Student: A phenylalanine sits midway along a strand of the target, a DUF1508 domain-containing protein, facing a 71-residue minibinder.

The target sequence is: MASFVITKRFSGDYKFELTSRKGKTIFTSKAYELRMDCESDVEYVRSAFQTCSFVKFKTTGGKFFFRLVIGDVVMATSRKYTTELMVQKGIDEIVKYGSEAEILDFSNNDFKFED

The starting binder is: MSEFERIMELIRKNRAEMNKDGTVTIIISPSQSAMVLGEEDEGEEIEEAQVAFEDPRIREIFARFIREVNQ

Structure prediction before any mutation:
Amino acid sequence: MASFVITKRFSGDYKFELTSRKGKTIFTSKAYELRMDCESDVEYVRSAFQTCSFVKFKTTGGKFFFRLVIGDVVMATSRKYTTELMVQKGIDEIVKYGSEAEILDFSNNDFKFED
Amino acid sequence: MSEFERIMELIRKNRAEMNKDGTVTIIISPSQSAMVLGEEDEGEEIEEAQVAFEDPRIREIFARFIREVNQ
Repeated sequence: MASFVITKRFSGDYKFELTSRKGKTIFTSKAYELRMDCESDVEYVRSAFQTCSFVKFKTTGGKFFFRLVIGDVVMATSRKYTTELMVQKGIDEIVKYGSEAEILDFSNNDFKFED
Repeated sequence: MSEFERIMELIRKNRAEMNKDGTVTIIISPSQSAMVLGEEDEGEEIEEAQVAFEDPRIREIFARFIREVNQ
């Protein structure tokens, strides 16, 4: 089962990623200054997979990826896939199963400072 | 700028078609890759975008827009 994973970047901003059972990143969010906004958008994205837009791109190097768009906002960008069939399969699996993804938050610095 | 406005600008400046399955394909010239990728994707070029709209009313808006641009 895929999981949403929230982390804090070294730069200090936050992101979420959808990660497969095998630990592969499927897509990565835009940057968030506030953890609470990142957490809220995980729920927003998870609830919207069947109504959002997936914009697929082909690079000149022959790779494929997608951007996930809700309303007018780009929420996330996928990893690169080697074929169009693979990128489309990734999208189809997200639409079918992504709403069931659990949320794992590894961004809490407070636990590390409580020592 | 909204993402719909960005897609419309891509359609206006590049070649675009509405596919039989209701998706839009945009063939992107090398000079337009920065509009798609932004500043962080240096050196990467995009040759094609494909957009699927789940809302049939939005599909019709884009279908009409593509016809007007292509005439």

How are its variants judged?

Tutor: Each is compared with the working design, the best so far. All structures and binding outcomes are predicted, and none is measured.

Student: Would I46V hurt how this binder sticks to the target?

Tutor: No, it's predicted to have no real effect. The binder's loop residue Ile46 rests against target Phe57, Thr59 and Phe65. Valine loses Thr59, and some contacts elsewhere go too, but it still reaches both rings, which may be enough. Ile46 stays.

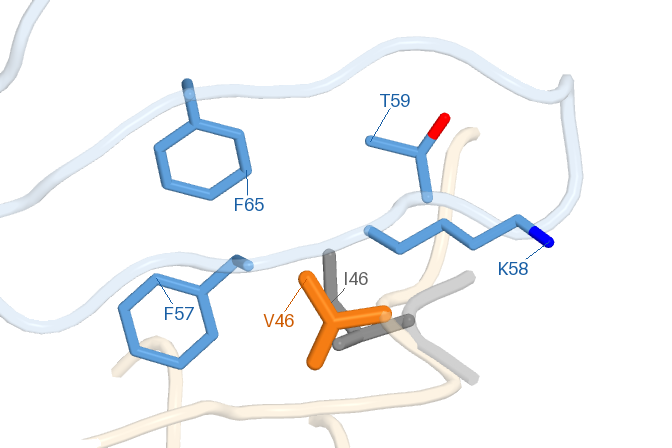
I46V is shown with the old side chain gray, the new one orange, and target residues, including Phe57, Thr59 and Phe65, blue. Throughout, dashed lines are the polar contacts of just the one model drawn; the text counts only contacts that most of the models share.

Student: Is I46D bad news for binding?

Tutor: Yes, it's predicted to be, and no reliable pose emerges. Aspartate probably pays a price for bringing a charge against those nonpolar rings.

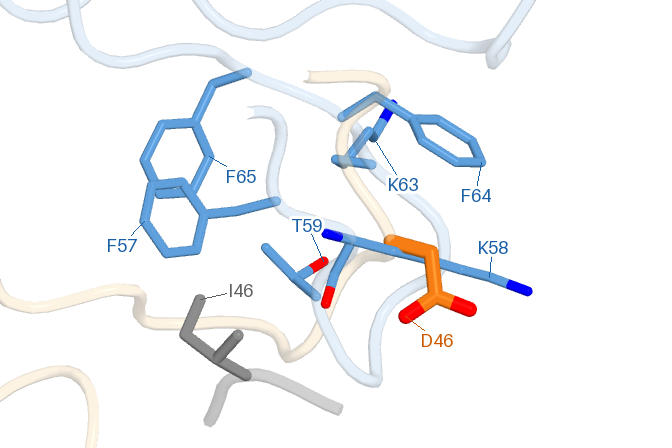
I46D is laid onto the earlier design's pose beside target Phe57, Thr59 and Phe65.

Student: With E47H, does the binder become less sticky?

Tutor: Yes, less sticky in the prediction. Binder Glu47 pairs backbones with target Lys58 and forms a salt bridge to it. Mostly neutral histidine would likely forfeit the bridge, though its placement is uncertain.

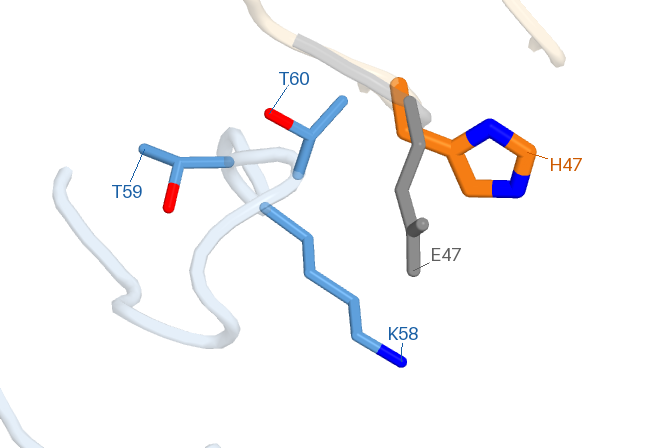
E47H is shown with target Lys58, Thr59 and Thr60.

Student: Should I expect E48R to leave binding intact, or change it?

Tutor: Expect a change for the better. Binder Glu48 offers only a backbone hydrogen bond to target Lys58. Arginine keeps it, lies against that lysine and forms a salt bridge with target Glu84, which plausibly outweighs a hydrogen bond lost between binder Gln50 and target Lys56. E48R joins the working design.

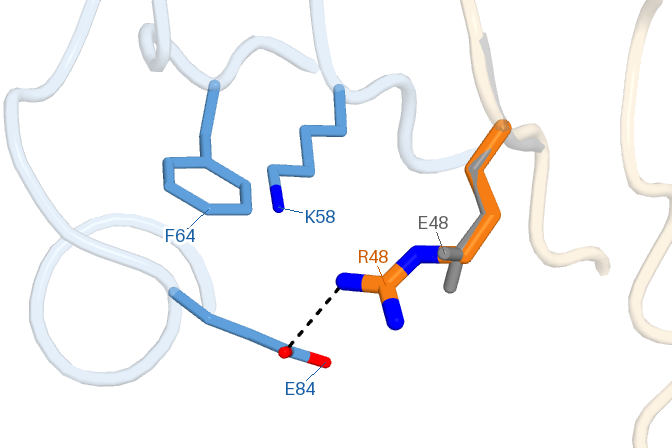
E48R is shown with target Lys58, Phe64 and Glu84.

Student: True or false: E3T would favor binding.

Tutor: False; it's predicted to disfavor it. Glu3, in the binder's first helix, touches target Val69, Asp72 and Val74 and bonds to Asp72's backbone. The variant has no dependable pose; short, branched threonine may cover that patch poorly.

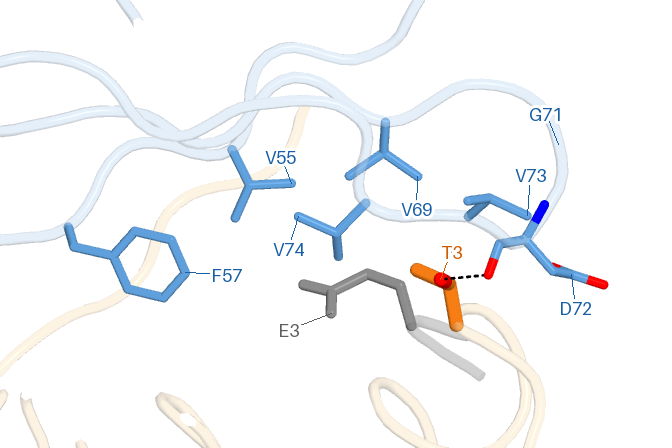
E3T is shown with target Val69, Asp72 and Val74.

Student: Imagine the working design with only A49Q changed. How would its affinity compare?

Tutor: Its predicted affinity is far lower. Binder Ala49 sits against target Phe57. Glutamine leaves the complex uncertain, perhaps because a long polar side chain cannot fit where a methyl group does.

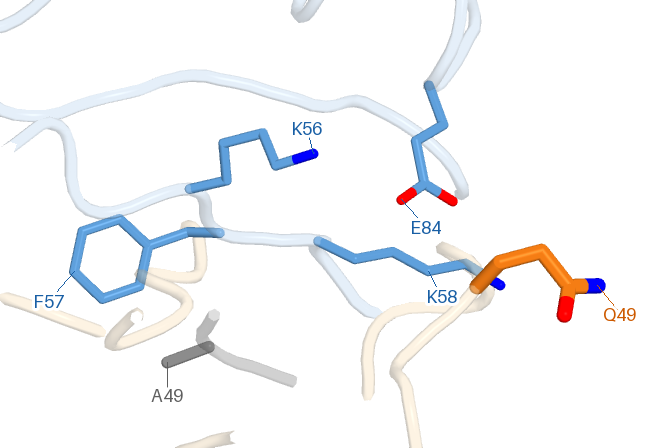
A49Q is laid onto the earlier design's pose near target Lys56, Phe57 and Lys58.

Student: Would V51I hurt binding?

Tutor: No, the prediction is about the same. Valine and isoleucine on this binder strand both meet target Val55, so the extra carbon seems to add little. Val51 stays.

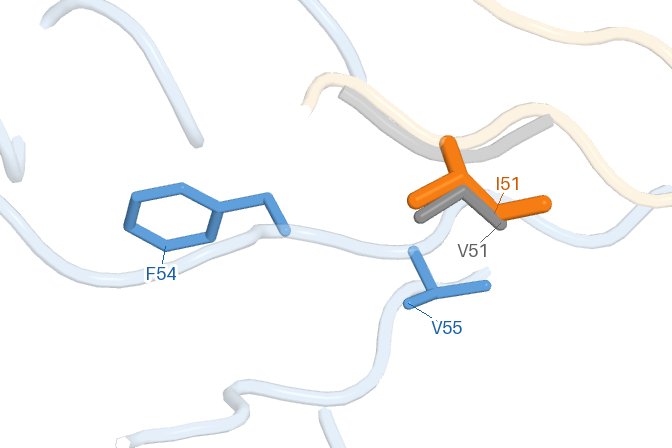
V51I is shown with target Phe54 and Val55.

Student: Is E44K bad news?

Tutor: Yes, very bad news for predicted binding. The binder's loop residue Glu44 touches target Thr59 and forms a salt bridge with Lys80. Lysine gives no trustworthy pose, presumably because attraction becomes repulsion.

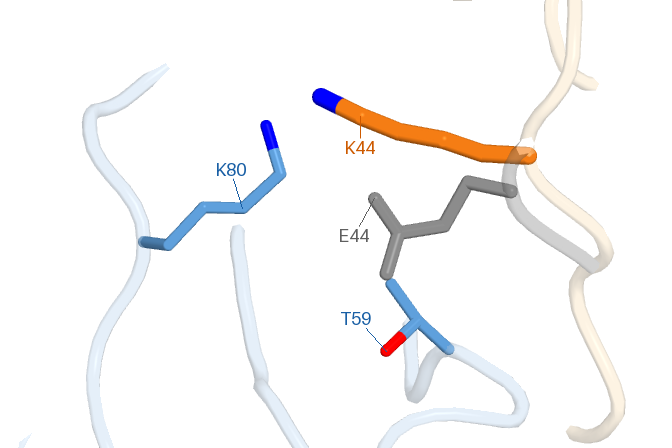
E44K is shown with target Thr59 and Lys80.

Student: Does V36G make the binder less sticky?

Tutor: Yes, far less, as modelled. Val36, in the binder's second helix, leans on target Phe57 while its backbone bonds to Arg67. Glycine removes the side chain and may loosen the helix; no convincing complex results.

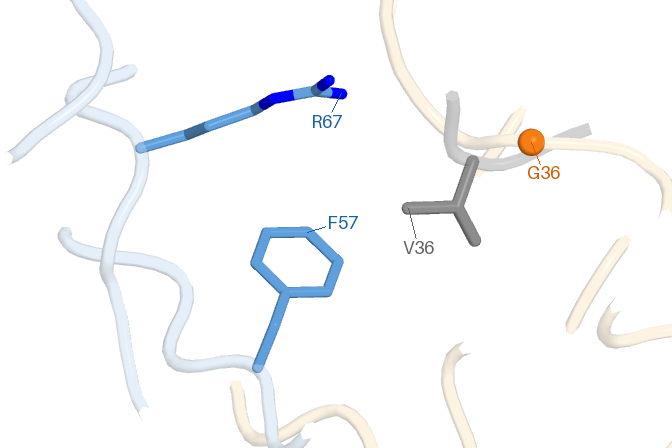
V36G is shown with target Phe57 and Arg67.

Student: Should E47Y leave binding intact, or change it?

Tutor: Expect a large change for the worse. The pose is unresolved, but tyrosine adds bulk and lacks the charge with which binder Glu47 attracts target Lys58.

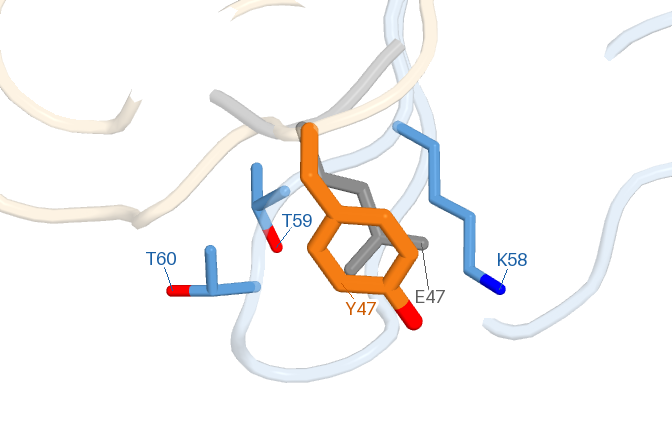
E47Y is laid onto the earlier design's pose beside target Lys58, Thr59 and Thr60.

Student: True or false: A52I would favor binding.

Tutor: True, and strongly so in the prediction. Binder Ala52 has a backbone hydrogen bond to target Ser53. Isoleucine instead pairs backbones with target Phe54 and nestles against it, apparently extending the strand pairing with nonpolar cover. Binder Glu3 and Phe4 also gain backbone bonds to target Asp72, and Phe4 reaches target Val69. A52I is carried forward.

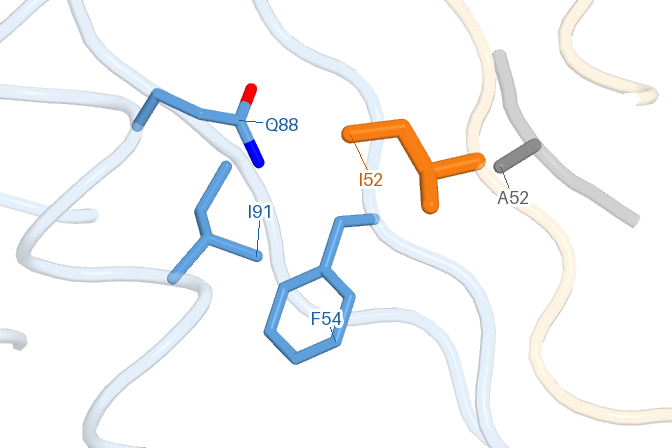
A52I is shown with target Phe54, Gln88 and Ile91.

Student: Imagine a version differing only by F53H. How would its affinity compare?

Tutor: Its computed affinity is much lower. Binder Phe53 only grazes target Cys52 and Ser53, whereas histidine contacts both and bonds to target Thr51's backbone. However, binder Arg48 loses its bridge to target Glu84, and binder Val51 leaves target Val55. The local gain may come at the expense of the strand's overall fit.

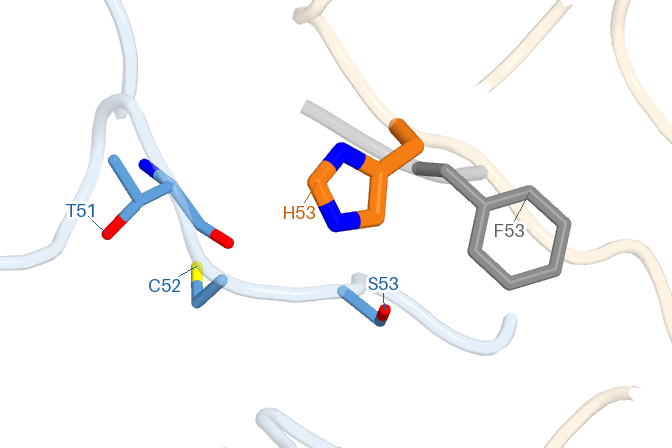
F53H is shown with target Thr51, Cys52 and Ser53.

Student: Would I7E hurt binding?

Tutor: Yes, it's predicted to hurt badly, leaving no clear pose. Binder Ile7 merely brushes target Val55, so its contacts don't explain this. A charge might disturb how the first helix packs within the binder.

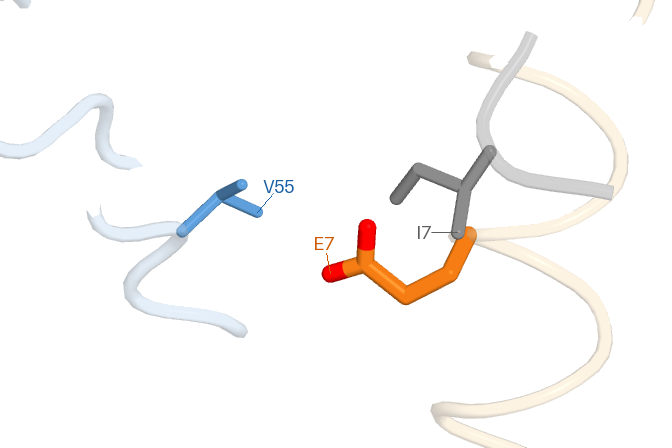
I7E is shown with target Val55.

Student: Is E3K bad news for binding?

Tutor: Yes, a large loss is predicted. Binder Glu3 lies against target Val69 and Val74 and bonds through its backbone to Asp72. The variant cannot be placed reliably; repulsion from nearby target Arg67 is one possible cause.

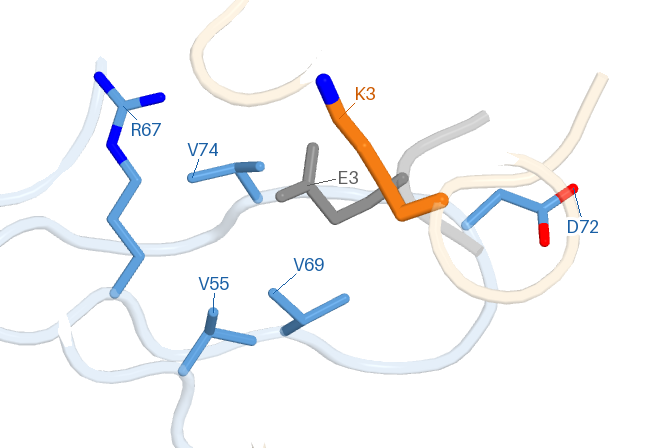
E3K is shown with target Arg67, Val69, Asp72 and Val74.

Student: With D41K, does the binder become less sticky?

Tutor: No, it's modelled as about equally sticky. Neither residue at this binder loop position keeps a lasting contact with the target, which probably explains why reversing the charge is tolerated. Asp41 stays.

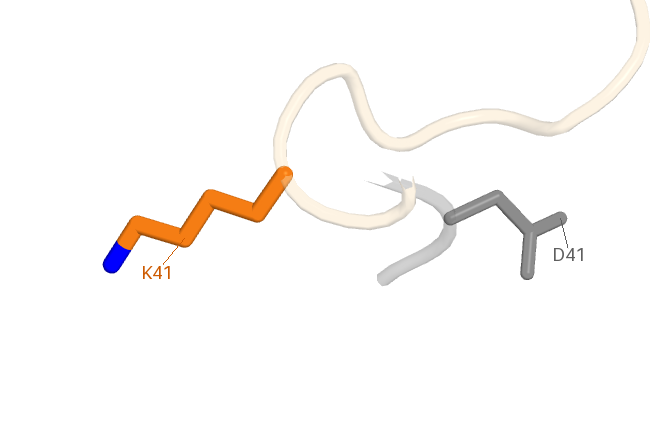
D41K is shown with the old binder laid onto the new pose and no target residue close enough to draw.

Student: On the present working design, would E47H leave binding intact, or change it?

Tutor: Expect it to become far worse. Histidine keeps the backbone pairing with target Lys58 and the contact with Thr60, but loses glutamate's salt bridge and packing with Lys58. Binder Arg48 no longer sits near that lysine's like charge, yet the relief seems insufficient.

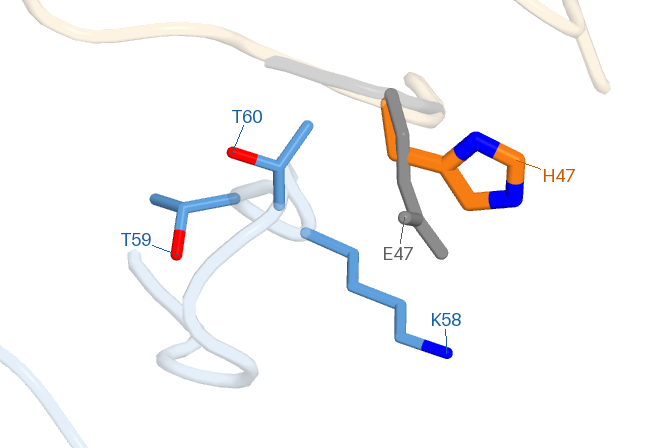
E47H is shown beside target Lys58, Thr59 and Thr60.

Student: True or false: D55L would favor binding.

Tutor: False; predicted binding weakens. Either residue in this binder loop touches target Thr51. Binder Leu37 gains target Phe57 and Arg67, and binder Arg48's charge no longer crowds target Lys58, while binder Phe4 loses target Val69. These mixed shifts don't explain the decline.

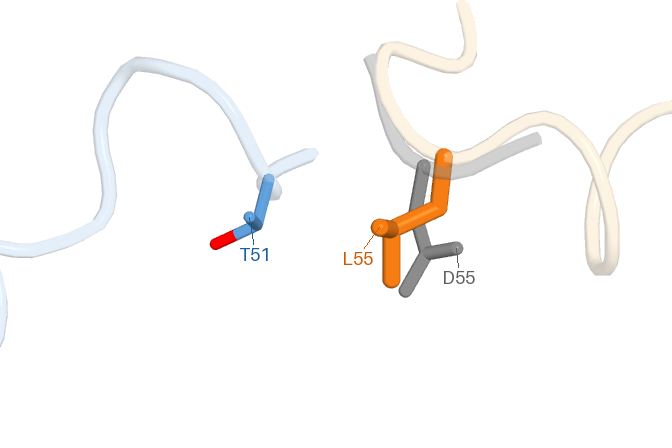
D55L is shown with target Thr51.

Student: Imagine changing only R48D. How would affinity compare?

Tutor: It's predicted to be far lower, with no settled pose. Binder Arg48 lies along target Lys58 and bridges to Glu84. Aspartate is shorter and would likely repel that glutamate.

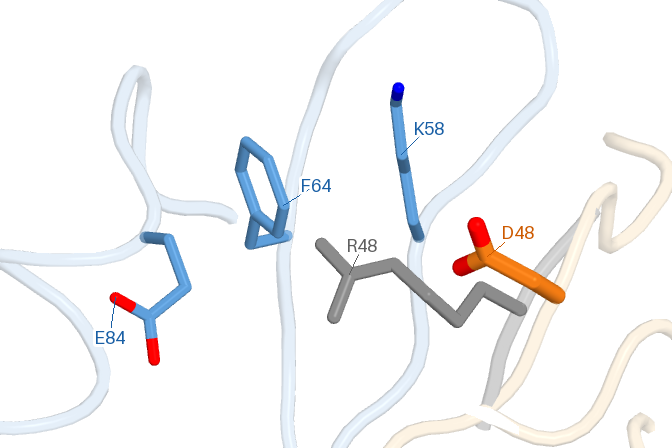
R48D is shown with target Lys58, Phe64 and Glu84.

Student: Would E3Y hurt how the binder sticks?

Tutor: No, it's predicted to help, actually. Tyrosine keeps contact with target Val69 and Val74 and a backbone bond to Asp72, though the backbone-to-backbone bond goes. Binder Phe4 gains target Gly71, and binder Leu37 gains target Phe57 and Arg67. That arginine loses its bond to binder Val36 but escapes the like charge of binder Arg6. The ring may suit the valine patch, although these wider shifts could also contribute. E3Y is kept.

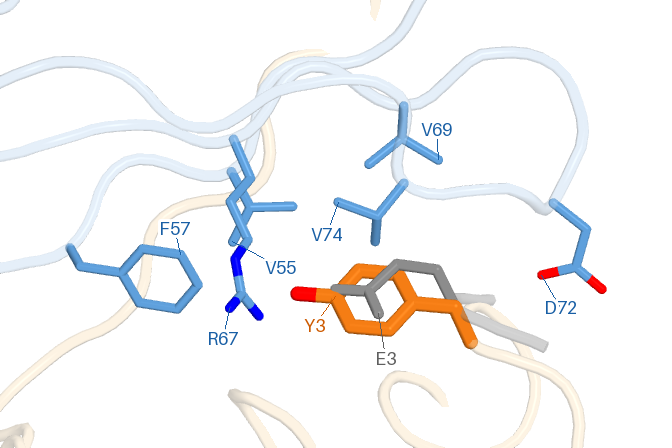
E3Y is shown with target Arg67, Val69, Asp72 and Val74.

Student: Which design is best overall?

Tutor: E3Y+E48R+A52I, which has a confidently modelled interface and is predicted to bind far better than the start.

Its sequence is: MSYFERIMELIRKNRAEMNKDGTVTIIISPSQSAMVLGEEDEGEEIERAQVIFEDPRIREIFARFIREVNQ

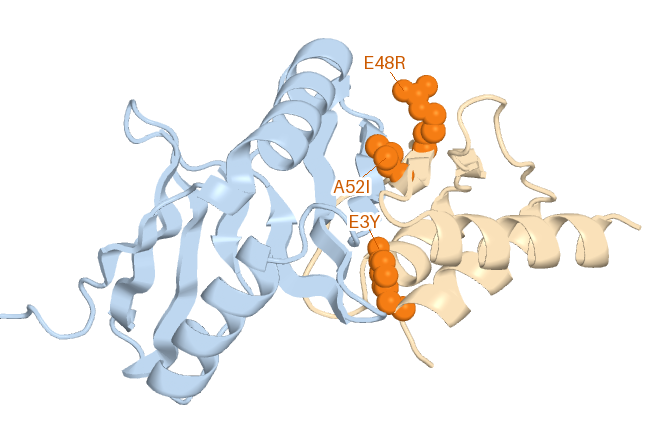
The whole complex shows the target pale blue and the binder pale orange, with the E3Y+E48R+A52I side chains as orange spheres.

Student: So what does this target want from a binder?

Tutor: The predictions favor backbone pairing along the target from Cys52 to Thr60, supported by matched charges: binder Glu44, Glu47 and Arg48 face target Lys80, Lys58 and Glu84, respectively.

They also favor nonpolar cover. Target Phe57 takes binder Val36, a small Ala49, and isoleucine or valine at 46. Target Val55 accepts valine or isoleucine at binder position 51, target Phe54 suits binder Ile52, and target Val69 and Val74 suit binder Tyr3.

In the binder, they argue against reversing the charge at 44 or 48, replacing Glu47 with histidine or tyrosine, and placing aspartate at 46, glutamine at 49, glycine at 36, or threonine or lysine at 3. They also favor keeping Ile7, Phe53 and Asp55, despite their modest contact with the target.